# Editing an antibody Fv against a Porphyromonas DUF4286 protein

The target is a DUF4286 domain-containing protein from Porphyromonas, or possibly one domain of it.

Target sequence: MDKYIYNITFHVSKAVSKEVLEYIKTSLIPIWNGYSHWDTPRLMRVHTPQEDVEAFALQYEVKSIDRLSEFNEHTDKALLLLLDAYPQKVMPFSVLMQEEVWDA

Starting Fv: VH: EVQLQESGPGLVKPSQSLSLTCTVTGYSITGPYLWNWLRQLPGNKLEWMGYISRREITDYNPSLKRRISITRDTSKNQFFLQLNSVTTEDTATYYCARADMLKGYAMDYWGQGTSVTVSS VL: DIQMTQTTSSLSASLGDRVTISCRASQDISKFLNWYQQKPDGTVKLLIYYASKLQSGVPSRFSGSGSGTDYSLTISNLDQDDIATYFCQQSLSFLPTFGGGTKLEIK

Predicted starting complex, target first:
Amino acid sequence: MDKYIYNITFHVSKAVSKEVLEYIKTSLIPIWNGYSHWDTPRLMRVHTPQEDVEAFALQYEVKSIDRLSEFNEHTDKALLLLLDAYPQKVMPFSVLMQEEVWDA
Amino acid sequence: EVQLQESGPGLVKPSQSLSLTCTVTGYSITGPYLWNWLRQLPGNKLEWMGYISRREITDYNPSLKRRISITRDTSKNQFFLQLNSVTTEDTATYYCARADMLKGYAMDYWGQGTSVTVSS
Amino acid sequence: DIQMTQTTSSLSASLGDRVTISCRASQDISKFLNWYQQKPDGTVKLLIYYASKLQSGVPSRFSGSGSGTDYSLTISNLDQDDIATYFCQQSLSFLPTFGGGTKLEIK
């Protein structure tokens, strides 16, 4: 069975990055967990060279791709709540990744 | 179909205020987009001026911050630009545009543009 | 501020040609790059967002590519309707900035 990871990276203005990170932890993640019944995600700081930007990556293991359009609809609704609160200070970028198997 | 249309005076005297209206049809300005003003200065110089959000949060280009105000009237589905203390350097074609927050704030609909000359 | 540079201000090409318009950012913009078409009458249309994603209703002969500081717009099978000036715009910084434009003419 193929394993899929939904990854969303947030590029955030340093001026609001503490507030946005707190919002992701206390509001966004609980909303998304409620939709998907997925395992607790990984939340990671992404080290970038840009001086005025901080980046955070949020990853969910996707149990089935058959419902991706429903998942995308719910993730877009939750993203808009964040973006409404911090317009033009948060730049999300999402990608669906598929695990490739190899021999280590 | 979403349409934006700029309107206002084409000629303004130095030191006066420039006031423009963007009329939006086919979509409510209370939707989850940013409602922007831009201008094109001589030499193809496109400059972002600022936006107003559905929550009435505004942000402005620092170069204009002391002179610019963006407001809206949801009952008329319009948003407005006011630029105070204009000089000849404010002569430009002015555009309103809608930015999609889920597309990296790309501006998916623009008005036709309105030419404004600042001259004595 | 992030400066956007389009070093070619004017291009001339034939119908059916493939043309590439370049755009360079003064720092890494992580593919937060949009392309716009401005027709001779002044009307403006979004073509590409996130460097390579095609806006709905835009013909597939338009494509975008690039990463880091270097980006390009490619127009395949050039059509008379493609006579326009093309602008890149970065959206990573919280002050959007535009390139100087590349005017495309059909000879």
């Amino acid at each position: 069975m193929d394993k899929y990871i939904y990854n969303i990276t947030f590029h955030v203005s340093k001026a609001v990055s503490k507030e946005v990170l707190e919002y992701i932890k206390t509001s966004l993640i609980p909303i998304w967990n409620g939709y998907s019944h997925w395992d607790t995600p990984r939340l990671m700081r992404v080290h970038t060279p840009q001086e005025d930007v901080e980046a955070f990556a949020l990853q969910y293991e996707v149990k089935s791709i058959d419902r991706l359009s429903e998942f995308n609809e719910h993730t877009d609704k939750a993203l808009l709540l964040l973006l409404d609160a911090y317009p033009q200070k948060v730049m999300p970028f999402s990608v669906l990744m598929q695990e490739e198997v190899w021999d280590a | 179909e979403v349409q934006l249309q700029e309107s206002g005076p084409g000629l303004v005297k130095p030191s006066q205020s420039l006031s423009l209206t963007c009329t939006v049809t086919g979509y409510s300005i209370t939707g989850p987009y940013l409602w922007n003003w831009l201008r094109q200065l001589p030499g193809n110089k496109l400059e972002w001026m600022g936006y107003i959000s559905r929550r009435e949060i505004t942000d402005y280009n620092p170069s204009l911050k002391r002179r610019i105000s963006i407001t809206r009237d949801t009952s008329k589905n319009q948003f407005f630009l006011q630029l105070n203390s204009v000089t000849t350097e404010d002569t430009a074609t002015y555009y309103c545009a809608r930015a999609d927050m889920l597309k990296g704030y790309a501006m998916d609909y623009w008005g036709q543009g309105t030419s404004v000359t600042v001259s004595s | 501020d992030i400066q956007m540079t389009q070093t070619t201000s004017s291009l001339s090409a034939s119908l059916g040609d493939r043309v590439t318009i370049s755009c360079r950012a003064s720092q890494d913009i992580s593919k937060f790059l949009n392309w716009y078409q401005q027709k001779p009458d002044g009307t403006v249309k979004l073509l590409i967002y996130y460097a390579s994603k095609l806006q709905s209703g835009v013909p597939s002969r338009f494509s975008g590519s690039g990463s880091g500081t270097d980006y390009s717009l490619t127009i395949s099978n050039l059509d008379q309707d493609d006579i326009a000036t093309y602008f890149c715009q970065q959206s990573l910084s919280f002050l959007p900035t535009f390139g100087g434009g590349t005017k495309l003419e059909i000879k």

The starting site spans a helix bearing Leu80, Leu83 and Asp84, the Pro87–Lys89 loop, the Val90–Phe93 and His11–Ser13 strands, and Gln50 in another loop. Numbering is sequential along each chain, rather than an antibody scheme. Binder residues carry a VH or VL label, and unlabelled residues belong to the target. All structures and binding outcomes are computed, and none is measured.

## 1. CDR-H2 and CDR-L1

Our model suggests that VH p.Arg55Asn/VL p.Asp28Gln hinders recognition of the target. VH Arg55 rests against Asp84, which the shorter, neutral asparagine hardly reaches, and VH Arg54 also loses its packing there. VL Gln28 keeps the backbone hydrogen bond to Gln50. Weaker coverage of Asp84 is the likelier cause, and the starting Fv remains the current lead.

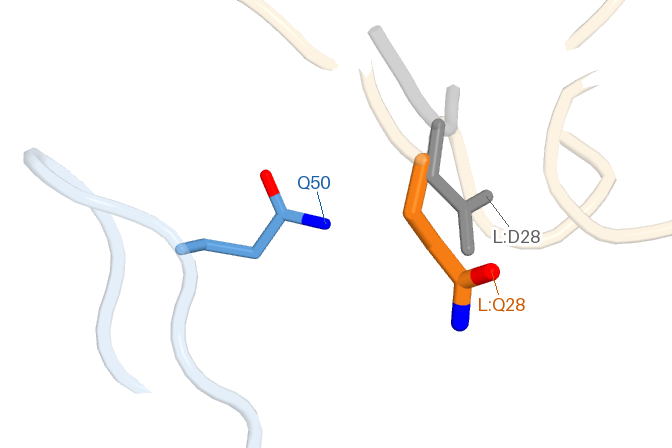
VL p.Asp28Gln is shown beside Gln50, with the old side chain gray, the new one orange and target residues blue. Dashes in these pictures mark polar contacts in a single prediction; a bond that most other predictions lack is treated as absent in the text.

## 2. CDR-H3 and CDR-L1

The VH p.Leu102Ile/VL p.Phe32Asp candidate is predicted to lose much of its affinity. In the current lead, VH Leu102 lies against Asp76, Leu79 and Leu80, while VL Phe32 covers His11, Met91 and Phe93. The candidate has no reliable bound structure. Putting a charge on that largely nonpolar patch is plausibly costlier than exchanging leucine for its isomer.

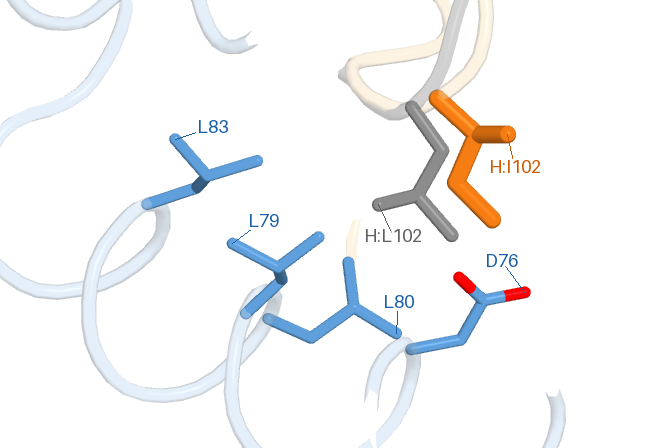
VH p.Leu102Ile is overlaid on the earlier pose, near Asp76, Leu79, Leu80 and Leu83.

## 3. CDR-H2 and CDR-L3

After VH p.Tyr51Val/VL p.Ser91Thr, predicted affinity is higher. VH Val51 gives up the tyrosine's packing and backbone hydrogen bond at Pro87 but still touches Gln88. Framework VH Trp48 and VH Asp59 now meet Gln88, and VH Ser53 meets Pro87 as VH Leu34 loses it. VL residue 91 only grazes Met91 in either form. The smaller valine may let this loop settle closer, although neither edit is tested alone. Both are carried forward.

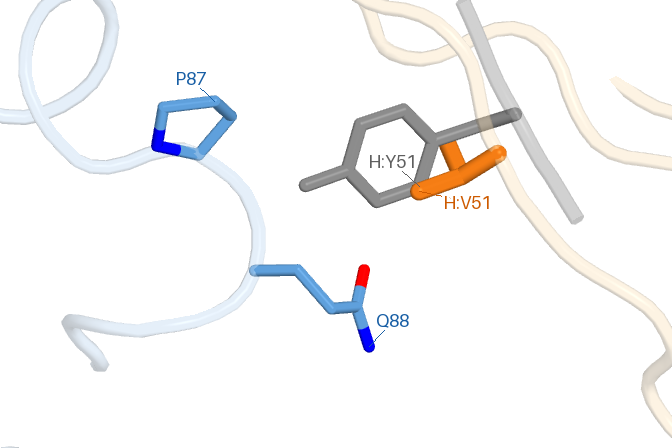
VH p.Tyr51Val is shown with Pro87 and Gln88.

## 4. CDR-H2 and CDR-H3

Our model suggests that VH p.Asp59Leu/p.Tyr105Ala severely hinders recognition. In the current lead, VH Asp59 forms a salt bridge with Lys89. VH Tyr105 lies along Gln88, Val90 and Met91 and hydrogen-bonds to the Val90 backbone. The candidate cannot be placed with confidence, perhaps because leucine offers no charge and alanine has neither ring nor hydroxyl.

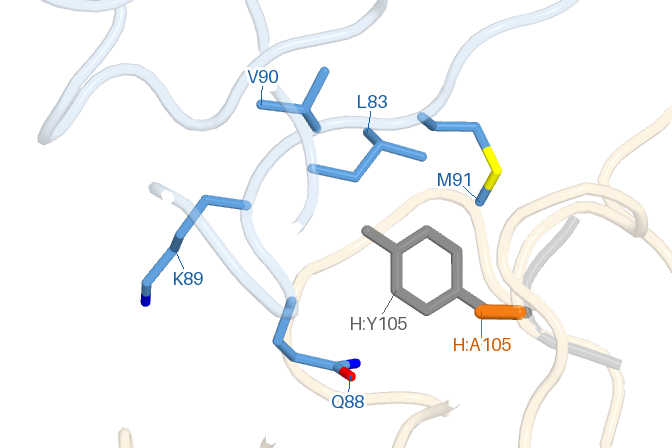
VH p.Tyr105Ala is overlaid on the earlier pose, with Leu83 and Gln88–Met91.

## 5. CDR-H2 and CDR-L1

The VH p.Arg54Trp/VL p.Phe32Pro candidate is expected to lose substantial affinity. VH Trp54 still packs against Asp84, but a hydrogen bond replaces the salt bridge. VL Pro32 retains Met91 and loses His11 and Phe93, and VH Trp48 leaves Gln88. A new salt bridge from VH Arg55 to Asp84 and contact between VL Tyr50 and Met91 apparently do not compensate.

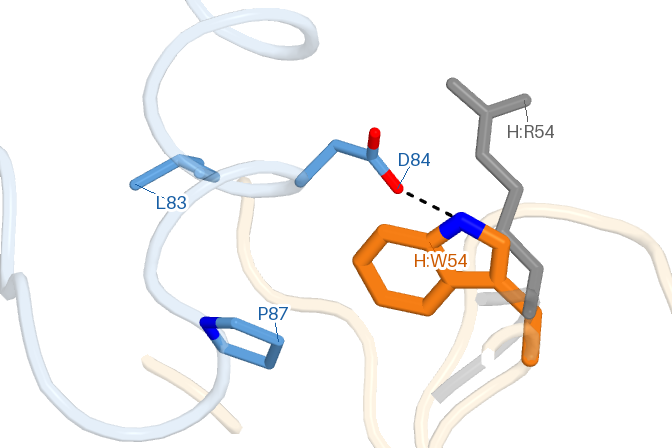
VH p.Arg54Trp is shown with Leu83, Asp84 and Pro87.

## 6. CDR-H2, CDR-H3 and CDR-L1

After VH p.Val51Tyr/p.Tyr105Arg/VL p.Phe32Arg, computed affinity is far lower. No dependable complex emerges. The first edit restores the starting tyrosine beside Gln88, and the others replace the two rings around Met91 with long, charged side chains. That exchange probably suits the nonpolar surface poorly, especially with the positive Lys89 nearby.

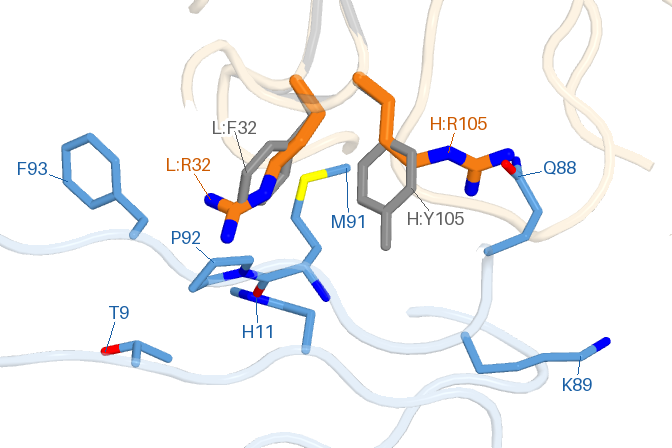
VH p.Tyr105Arg and VL p.Phe32Arg are overlaid on the earlier pose, with Thr9, His11, Gln88, Lys89 and Met91–Phe93.

## 7. CDR-H1 and CDR-H2

Our model suggests that VH p.Leu34Ile/p.Ser53Asn/p.Asp59Glu enhances recognition. In CDR-H1, VH Ile34 packs against Pro87, which the leucine only brushes. VH Asn53 keeps the serine's Pro87 contact and adds a hydrogen bond to the Asp84 backbone. VH Glu59 preserves the Gln88 contact and Lys89 salt bridge, while VH Tyr105 loses some packing at Val90. The gain may reflect a closer fit around Pro87 with the charge pair intact. This candidate becomes the current lead.

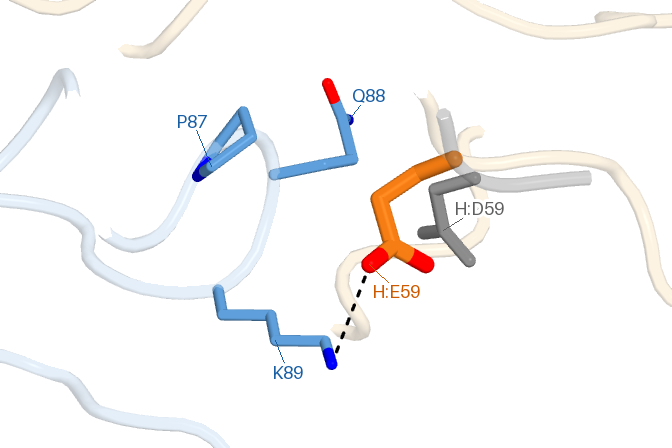
VH p.Asp59Glu is shown with Pro87, Gln88 and Lys89.

## 8. CDR-H2 and CDR-L3

The VH p.Asn53Leu/VL p.Pro96Val candidate is predicted to suffer a large drop in affinity. Its binding mode is unresolved. Leucine cannot make the side-chain hydrogen bond that links VH Asn53 to the Asp84 backbone. VL Pro96 has only marginal contact with Gln88, but its rigid ring may help shape CDR-L3. Either change could be responsible.

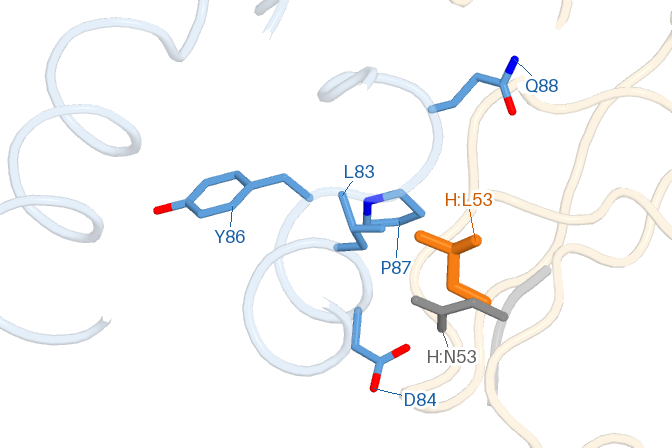
VH p.Asn53Leu is overlaid on the earlier pose, with Leu83, Asp84 and Tyr86–Gln88.

## 9. CDR-H2, CDR-H3 and CDR-L3

After VH p.Arg54Asn/p.Tyr105Arg/VL p.Phe94Val, predicted affinity is much lower. The edits remove the VH Arg54 salt bridge to Asp84, the tyrosine that hydrogen-bonds to the Gln88 and Val90 backbone, and a phenylalanine wedged between His11–Ser13 and Gln88–Met91. Valine is probably too small to span that space. With three major contacts altered and no trustworthy structure, the loss cannot be apportioned.

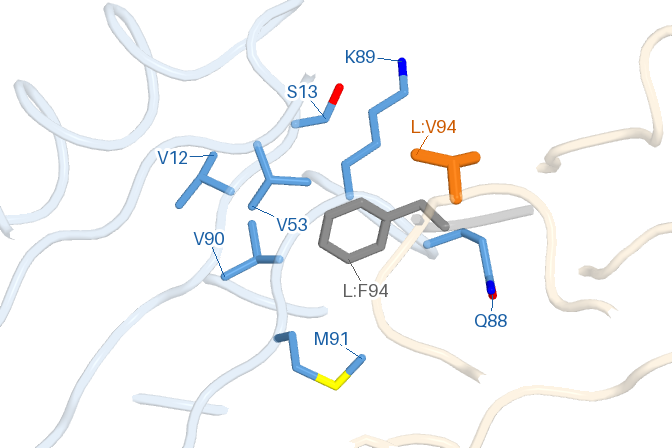
VL p.Phe94Val is overlaid on the earlier pose, with Val12, Ser13, Val53 and Gln88–Met91.

## 10. CDR-H3 and CDR-L3

Our model suggests that VH p.Met101Phe/VL p.Phe94Leu/p.Pro96His hinders recognition. VH Phe101 extends the methionine's Leu83 contact to Glu73, His74, Leu80 and Pro92, and VL His96 packs against Gln88. However, VL Leu94 keeps only Lys89 from the phenylalanine's broad footprint, and VH Ile34 and VH Asn53 lose Pro87. These losses seem to outweigh the added contacts.

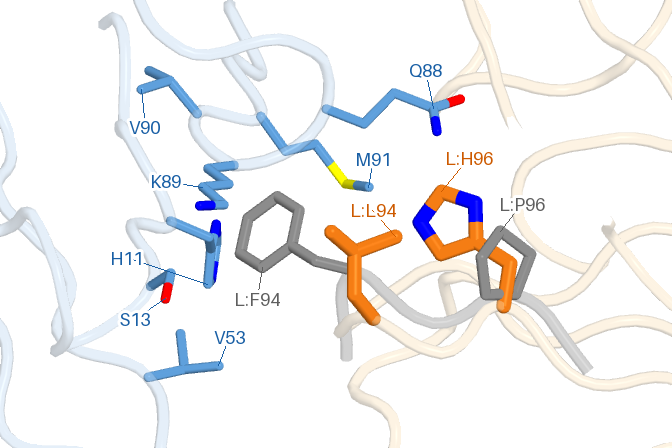
VL p.Phe94Leu and VL p.Pro96His are shown with His11, Ser13, Val53 and Gln88–Met91.

## 11. CDR-H2 and CDR-L3

The VH p.Ile57Thr/VL p.Leu92Ile candidate is expected to gain affinity. VH Thr57 keeps Pro87 and releases Ala85, while VL Ile92 touches His11 and Gln50 just as leucine does. Elsewhere, VH Pro32 and VH Tyr33 reach His74, VH Glu59 reaches Pro87, and VH Leu102 leaves Leu79 and Leu80. The edited residues' own contacts do not explain the gain, which may come from a small repositioning of the Fv. Both edits join the current lead.

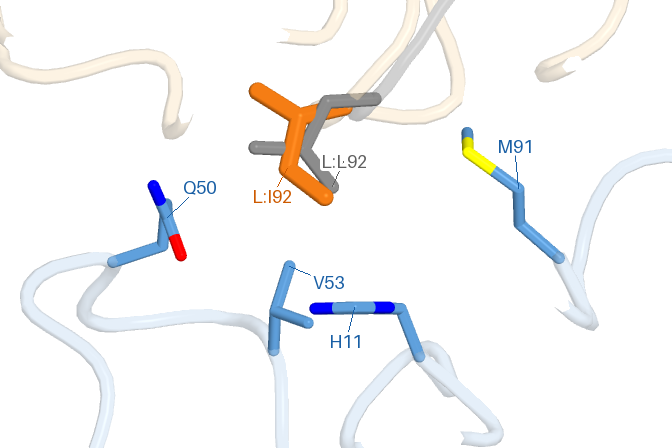
VL p.Leu92Ile is shown with His11, Gln50, Val53 and Met91.

## 12. CDR-H1, CDR-H2 and CDR-H3

After VH p.Ile34Pro/p.Thr57Ser/p.Gly104Asp, modelled affinity is sharply lower. The candidate adopts no credible bound arrangement. In the current lead, VH Ile34 and VH Thr57 both contact Pro87, and VH Gly104 skims Met91. Proline may distort CDR-H1, serine lacks threonine's methyl group, and aspartate may crowd a nonpolar spot with a charge.

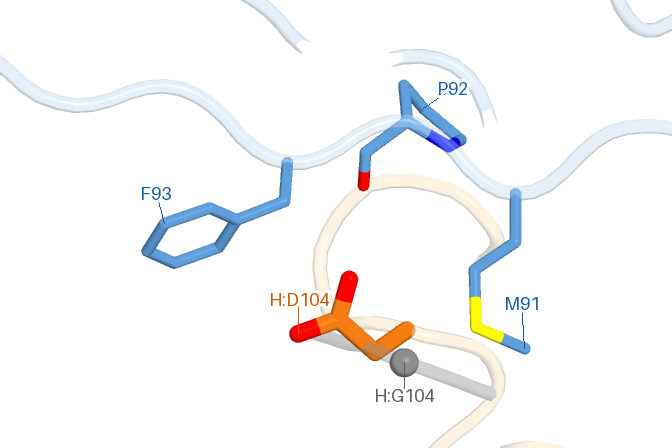
VH p.Gly104Asp is shown with Met91, Pro92 and Phe93.

## 13. CDR-H2 and CDR-H3

Our model suggests that VH p.Arg54Asn/p.Tyr105Asn strongly hinders recognition. VH Asn54 loses the salt bridge and the Leu80 contact, and scarcely reaches Asp84. VH Asn105 hydrogen-bonds to Gln88 but loses the ring's packing on Gln88, Val90 and Met91. Contacts with His74, Pro87 and Pro92 also lapse elsewhere. Short polar side chains appear unable to stand in for this pair.

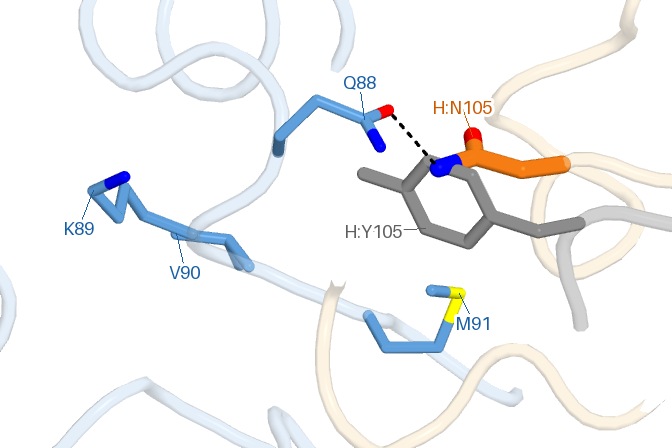
VH p.Tyr105Asn is shown with Gln88, Lys89, Val90 and Met91.

## 14. CDR-L1 and CDR-L3

The VL p.Ser30Asp/p.Ile92Glu candidate is predicted to bind far more weakly. VL Asp30 trades the serine's hydrogen bond to Gln50 for contact with His11, and VL Glu92 keeps Gln50 but loses His11. Several VH contacts with His74 disappear, although VH Leu102 regains Leu79 and Leu80. Neither new acid forms a salt bridge, so partly burying them may carry an unrepaid cost.

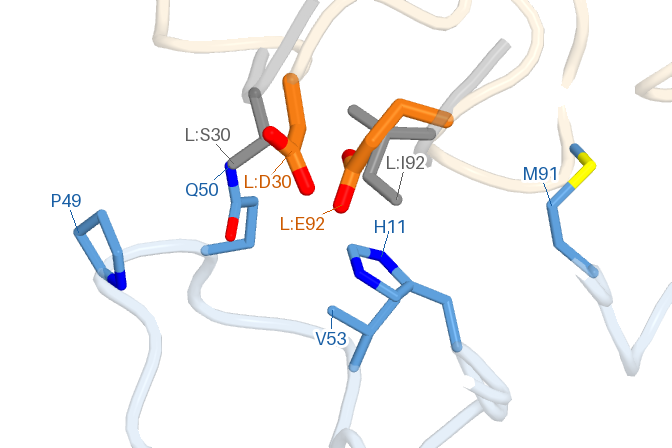
VL p.Ile92Glu and VL p.Ser30Asp are shown with His11, Pro49, Gln50, Val53 and Met91.

## 15. CDR-H2 and CDR-H3

After VH p.Arg54Lys/p.Tyr105Leu, predicted affinity is greatly reduced. No convincing complex is obtained. Lysine keeps the positive charge facing Asp84 but lacks arginine's flat guanidinium group. Leucine is hydrophobic but cannot reproduce the tyrosine's hydrogen bonds to the Gln88 and Val90 backbone. For at least one of these positions, broadly similar chemistry seems insufficient.

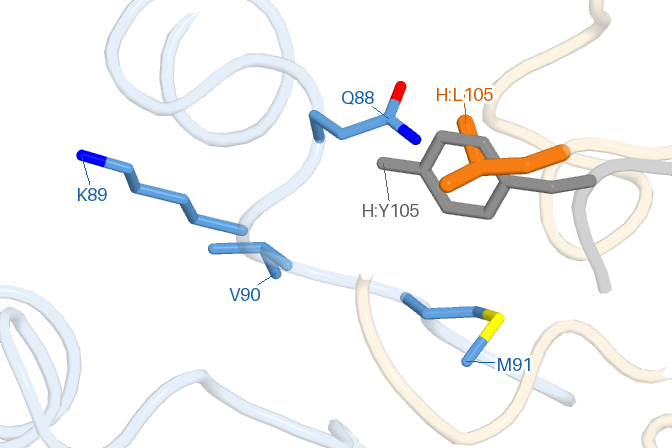
VH p.Tyr105Leu is shown with Gln88, Lys89, Val90 and Met91.

## The final design and what the target favors

Candidate 11 is the best overall, with a confidently modelled interface and predicted binding far better than the starting Fv. It carries VH p.Leu34Ile/p.Tyr51Val/p.Ser53Asn/p.Ile57Thr/p.Asp59Glu and VL p.Ser91Thr/p.Leu92Ile.

Final Fv: VH: EVQLQESGPGLVKPSQSLSLTCTVTGYSITGPYIWNWLRQLPGNKLEWMGVINRRETTEYNPSLKRRISITRDTSKNQFFLQLNSVTTEDTATYYCARADMLKGYAMDYWGQGTSVTVSS VL: DIQMTQTTSSLSASLGDRVTISCRASQDISKFLNWYQQKPDGTVKLLIYYASKLQSGVPSRFSGSGSGTDYSLTISNLDQDDIATYFCQQTISFLPTFGGGTKLEIK

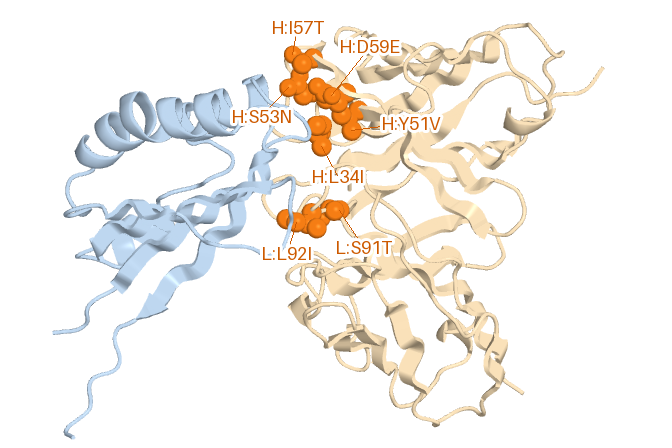
The final complex shows the target in pale blue, the binder in pale orange and side chains that differ from the start as orange spheres.

Because every candidate combines edits, preferences at single positions are inferences. The predictions favor three aromatic anchors around Met91: VH Tyr105, which also bonds to the target backbone, VL Phe32 over His11 and Phe93, and VL Phe94 between the strands. They also favor complementary charges, with arginines at VH 54 and 55 facing Asp84 and an acid at VH 59 facing Lys89.

Around Pro87 and Gln88, the favored side chains are modest in size: VH Ile34, VH Val51, VH Thr57 and a hydrogen-bonding VH Asn53. Near Gln50 and His11, the predictions favor neutral VL Ser30 and aliphatic VL Ile92. They argue against shrinking or charging the aromatic anchors, removing the charge pairs, replacing VL Pro96, or adding acids beside His11 and Met91.